Nanobody design against an archaeal Pcc1-like subunit

The target was an archaeal Pcc1-like subunit of the KEOPS complex, or possibly one domain of it. Its site combined an exposed strand edge with a helical face bearing hydrophobic and charged side chains.

Target sequence: MLTPKKSEPVSLVLRVKHAKAEALAAAMITEANVTRDGEIVTISENSETFVDMRARWNSVLRGISAADEALNSIQQ

Starting nanobody: EVQLVESGGGVVQPGGSLRLSCAASGFTFSILATYWYRQAAGIERELIASIIDGEPPRYVDSVKGRFTISRDNSENTMYLQMNSLRAEDTGLYYCASYILQPSGRVFDADRYWGQGTLVTVSS

All structures and effects on binding were computed, not measured. Numbering is sequential along each chain and follows no antibody scheme. Each variant was compared with its parent, the best design up to that point.

1. Swapping in Leu32Ile + Ile52Thr + Glu55Gln + Tyr98Ile gave a weaker predicted binder. In the parent, Leu32, Ile52 and Tyr98 surrounded target Leu61, and Glu55 paired with target Arg62. The variant could not be placed reliably, so lost packing and charge are only possible causes.

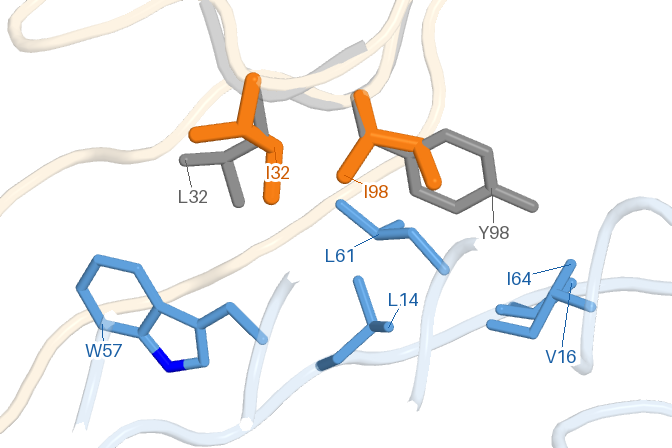
Tyr98Ile + Leu32Ile overlaid on the parent's pose near target Trp57, Leu61 and Ile64, with old side chains gray, new ones orange and target residues blue. The close-ups each come from a single predicted structure, whose polar contacts are dashed; the text goes by what most predictions agree on, which may be fewer bonds.

2. The affinity of Phe29Leu + Phe107Val + Ala109Gly + Arg111Gly was estimated to be far below the parent's. Binder residues 107 and 109 had paired backbones with the target strand, while Arg111 formed a salt bridge with target Asp68. No dependable complex emerged; the glycines may have made CDR3 too flexible.

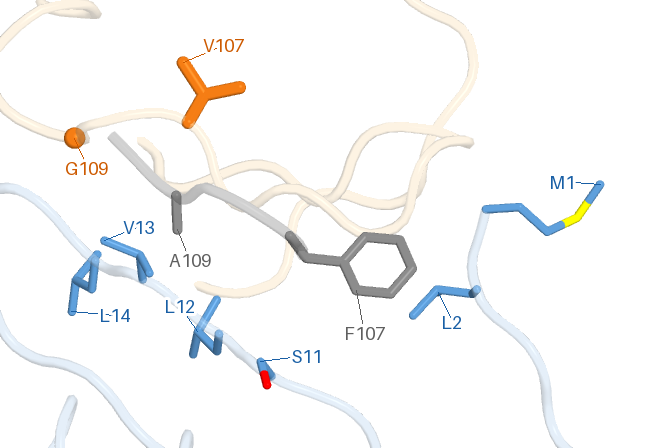
Phe107Val + Ala109Gly overlaid on the parent's pose along target Ser11 to Leu14.

3. Modelled with the target, Tyr35Leu + Tyr98Gly appeared to bind far more weakly. The parent's Tyr35 had hydrogen-bonded to target Leu61 and Ser65, and its Tyr98 lay against target Leu14, Val16, Leu61 and Ile64. Removing both rings probably left a gap, although the variant's position was uncertain.

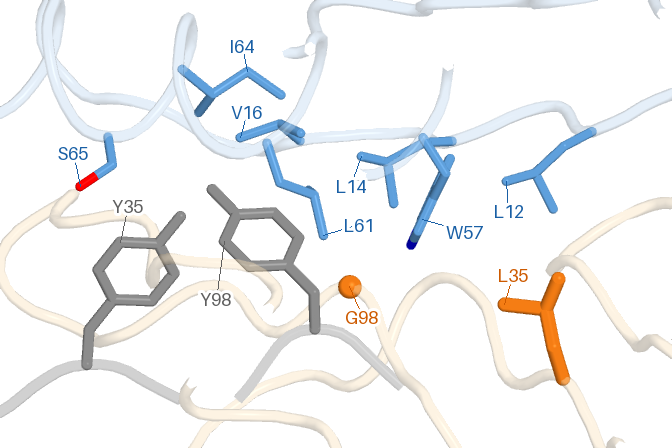
Tyr98Gly + Tyr35Leu with target Leu14, Val16, Leu61, Ile64 and Ser65.

4. With Val106Leu swapped in, predicted binding stayed about the same. Both side chains rested against target Ser11, a small polar residue that presumably offered little to a larger hydrophobic group.

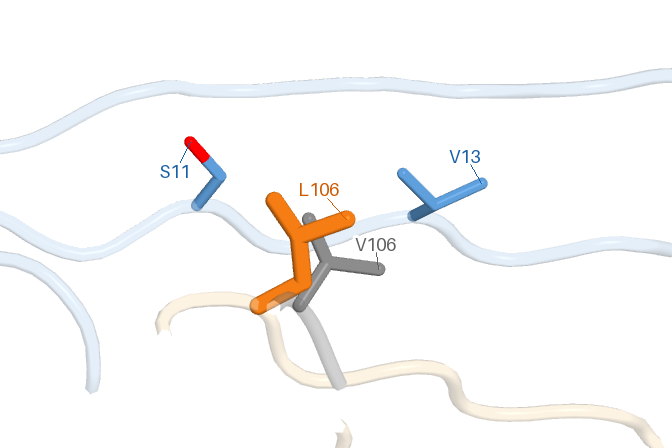
Val106Leu beside target Ser11 and Val13.

5. The estimated affinity of Val106His was close to the parent's. Histidine also lay against target Ser11, suggesting a tolerant position, though binder Leu32 lost contact with target Leu61. The starting design remained the parent.

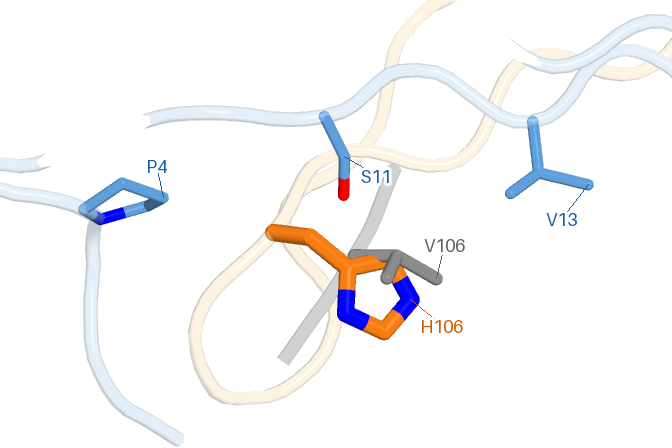
Val106His with target Pro4, Ser11 and Val13.

6. In the modelled complex, Asp108Glu appeared to be a stronger binder. The aspartate in CDR3 had only grazed target Val13, whereas glutamate formed a salt bridge with target Arg15. Its extra methylene probably brought the same charge within reach. This variant became the parent.

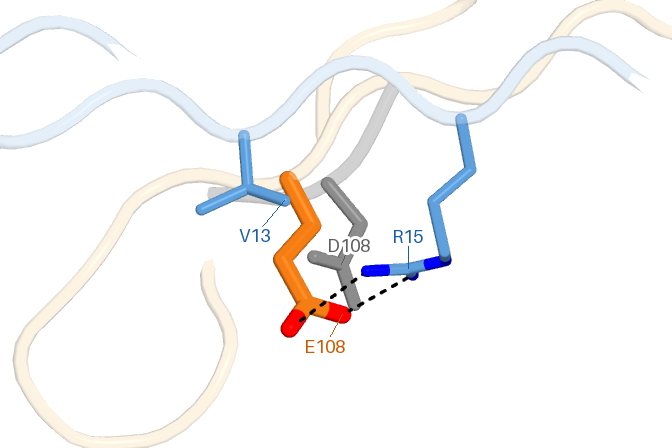
Asp108Glu beside target Val13 and Arg15.

7. Introducing Val106His + Ala109Val left predicted binding much like the parent's. Histidine stayed against target Ser11. Valine retained the backbone hydrogen bonds to target Val13 and Arg15 and touched target Leu12 as well as Leu14. The added packing brought no evident gain, and the parent was kept.

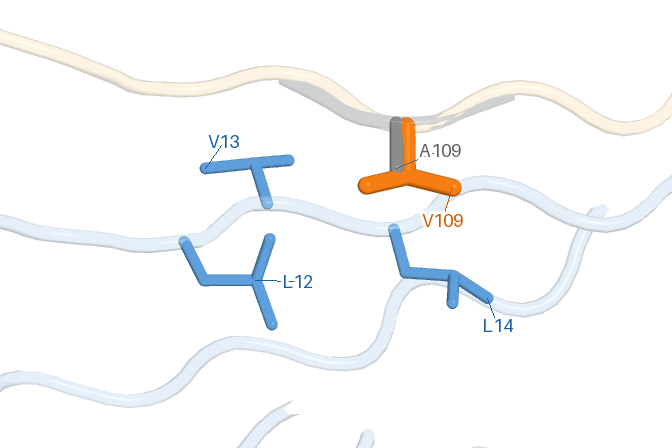
Ala109Val with target Leu12, Val13 and Leu14.

8. The affinity of Leu32Asn + Leu100Ile was estimated to be lower than the parent's. Both positions still touched target Trp57, but binder residue 32, in CDR1, lost target Leu61. A polar amide plausibly suited this hydrophobic patch poorly, although the altered branching at 100 may also have mattered.

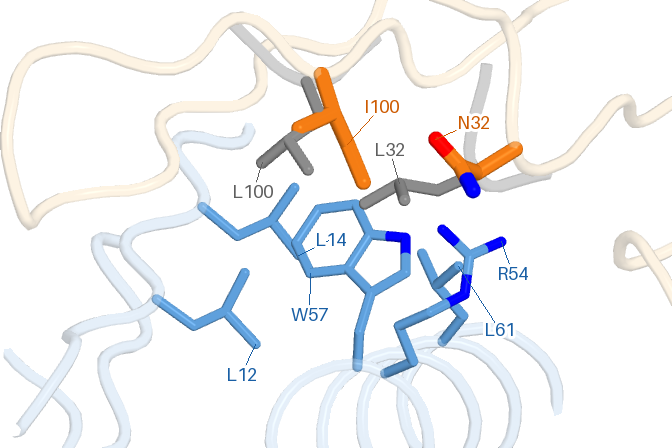
Leu32Asn + Leu100Ile near target Trp57 and Leu61.

9. Modelled on its own, Ala109Val seemed to bind no differently. It again preserved the strand pairing and added contact with target Leu12, suggesting room for valine but little need for it. The parent stayed unchanged.

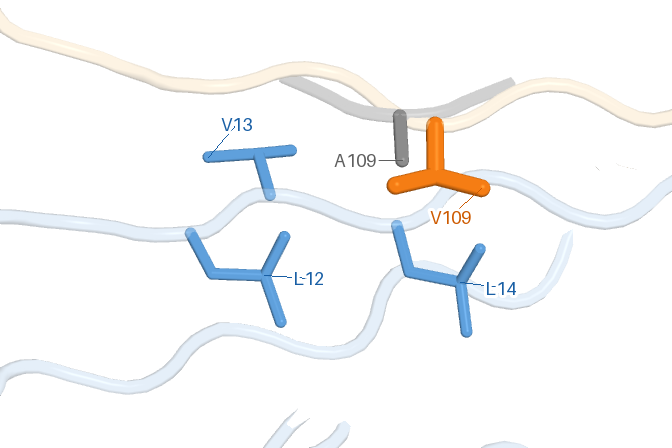
Ala109Val alongside target Leu12 to Leu14.

10. Swapping in Asp53Met + Phe107Lys weakened predicted binding. In CDR2, methionine kept the backbone hydrogen bond to target Asn58 but lost the salt bridge to target Arg54. Lysine preserved the strand pairing while touching target Met53 instead of Phe50, and binder Ala109 lost target Leu14. Either the missing charge pair or the altered packing could have been responsible.

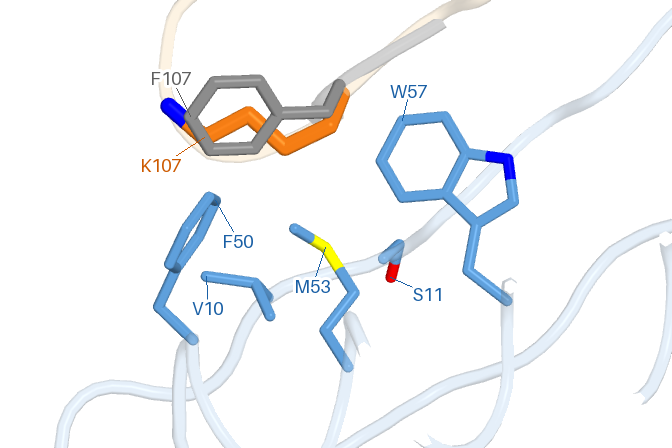
Phe107Lys among target Val10, Phe50, Met53 and Trp57.

11. Estimated affinity for Leu32Phe + Leu100Tyr + Phe107Arg + Arg111Leu fell far below the parent's. The parent's leucines had met target Trp57, its Phe107 touched target Phe50, and its Arg111 hydrogen-bonded to the backbone of target Lys17. Bulkier rings and a new charge may have disturbed the hydrophobic face, but no reliable structure was available to show it.

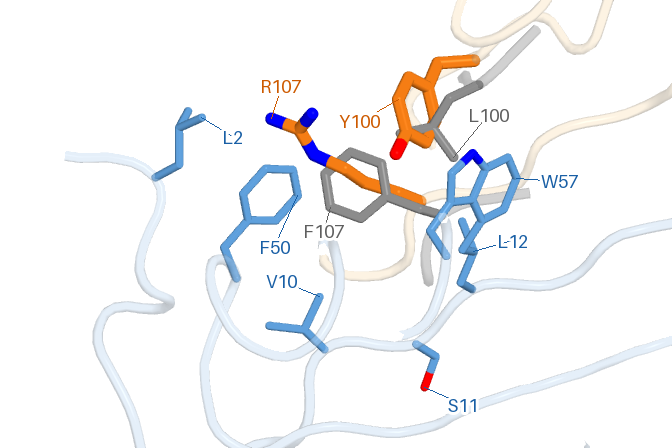
Phe107Arg + Leu100Tyr near target Leu12, Phe50 and Trp57.

12. Modelled against the target, Tyr98Ala + Ala109His seemed a far weaker binder, and its placement was unresolved. Alanine removed the ring that had contacted target Val16, Leu61 and Ile64, while histidine may have crowded the strand pairing beside target Leu14.

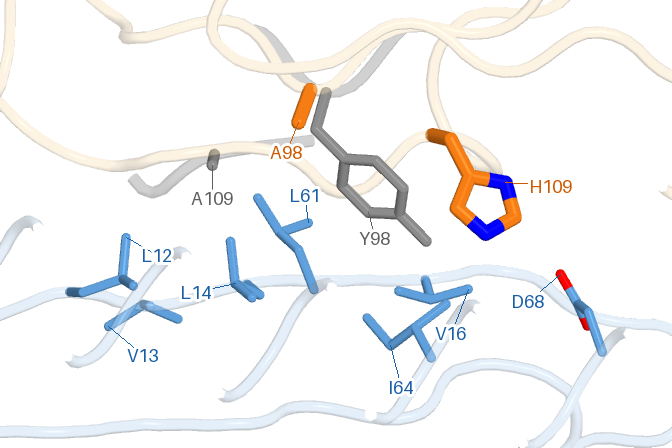
Tyr98Ala + Ala109His overlaid on the parent's pose near target Leu14, Val16, Leu61 and Ile64.

13. With Glu108Tyr + Asp110Glu in place, the nanobody was predicted to bind about as well as the parent. Both salt bridges to target Arg15 disappeared. Tyrosine instead lay against target Val13 and Arg15, and binder Arg105 gained a backbone hydrogen bond with target Ser11, which may have compensated. Neither change was kept.

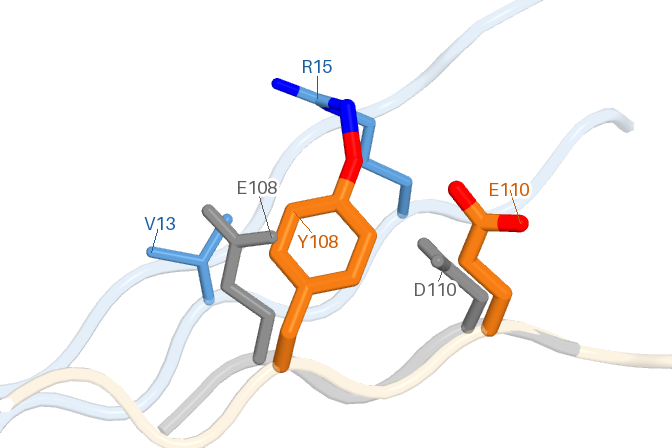
Glu108Tyr + Asp110Glu beside target Val13 and Arg15.

14. The affinity of Phe29Glu + Ser30Arg + Asp53Met + Leu100Asn was estimated to be below the parent's. Binder Phe29 and Leu100 had contacted target Phe50 and Trp57, respectively. Binder Asp53 had paired with target Arg54, which the serine only brushed. Lost packing and charge repulsion were plausible causes, though the variant's binding geometry remained unclear.

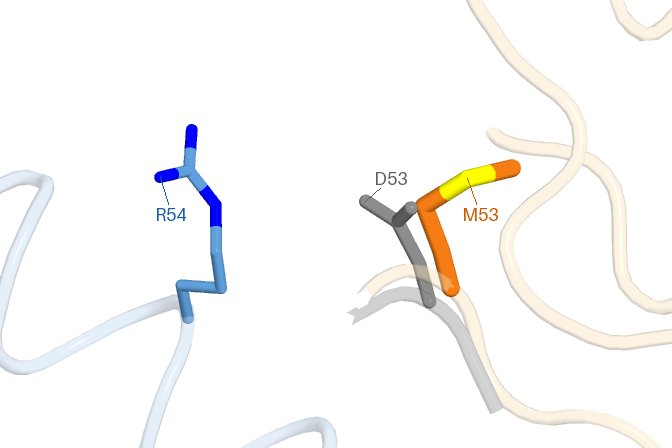
Asp53Met beside target Arg54.

15. In complex with the target, Tyr98Phe + Gln101Arg + Val106His + Ala109Val was modelled as a stronger binder. Phenylalanine kept tyrosine's hydrophobic contacts and added target Leu14, histidine hydrogen-bonded to target Ser11, and valine reached target Leu12. Binder residue 101, previously without a steady partner, now put a positive charge near target Arg15, an unlikely benefit. Since the last two changes had been neutral together, the gain may have come from Phe98 or from the combination. All four were carried forward.

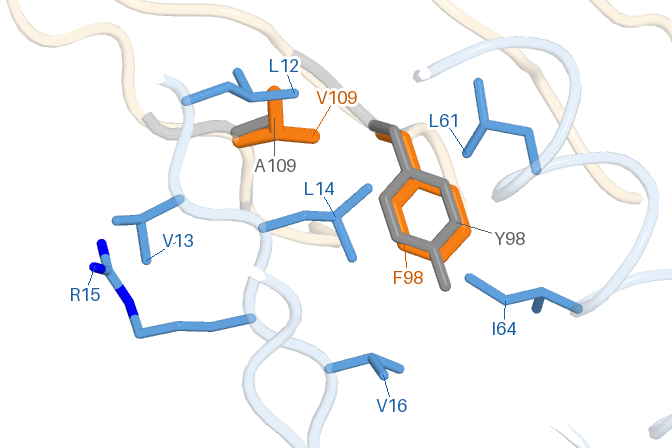
Tyr98Phe + Ala109Val with target Leu12, Leu14, Val16, Leu61 and Ile64.

16. Swapping in Leu32Ile + Tyr35Asn produced a far stronger predicted binder. Isoleucine retained the contacts with target Trp57 and Leu61. Asparagine kept a hydrogen bond to target Ser65 but gave up the packing there and the bond to the target's Leu61 backbone. Binder Glu44, Ser50 and Val60 gained contacts with target Lys20, Ser65 and Glu69, respectively, and binder Arg101 was no longer close to target Arg15. A smaller residue at 35 may have let the framework settle closer, but neither change was tested alone. Both were kept.

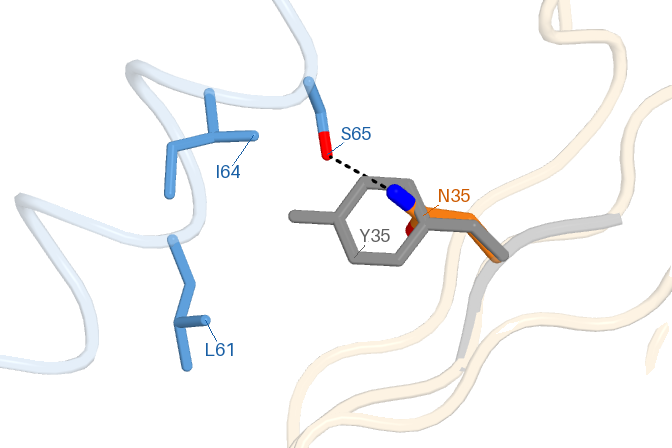
Tyr35Asn near target Leu61, Ile64 and Ser65.

Variant 16 was the best design overall, with a confidently modelled interface and far stronger predicted binding than the start. It carried Leu32Ile + Tyr35Asn + Tyr98Phe + Gln101Arg + Val106His + Asp108Glu + Ala109Val.

Final nanobody: EVQLVESGGGVVQPGGSLRLSCAASGFTFSIIATNWYRQAAGIERELIASIIDGEPPRYVDSVKGRFTISRDNSENTMYLQMNSLRAEDTGLYYCASFILRPSGRHFEVDRYWGQGTLVTVSS

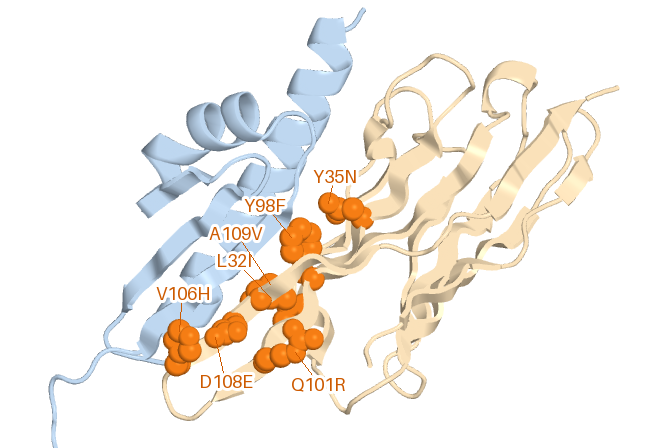
The final complex, with the target pale blue, the binder pale orange and side chains that differ from the start as orange spheres.

Along the strand, the predictions favored a CDR3 backbone paired with target Ser11, Val13 and Arg15, with phenylalanine at binder position 107 and alanine or valine at 109. Glutamate at 108, reaching target Arg15, was the only change to help on its own, while binder position 106 accepted valine, leucine or histidine.

On the helical face, they favored aliphatic side chains at binder positions 32 and 100 and an aromatic ring at 98, covering target Trp57, Leu61 and Ile64. The best combination put isoleucine at 32 and a small hydrogen-bonding asparagine at 35, facing target Ser65. Around this core, binder Glu44, Glu55 and Arg111 met opposite charges on target Lys20, Arg62 and Asp68. The predictions argued against removing the ring at binder position 98 or 107, making 32 or 100 polar, removing the acid at 53 or 55, and adding glycines to CDR3, although each warning came from variants with several changes.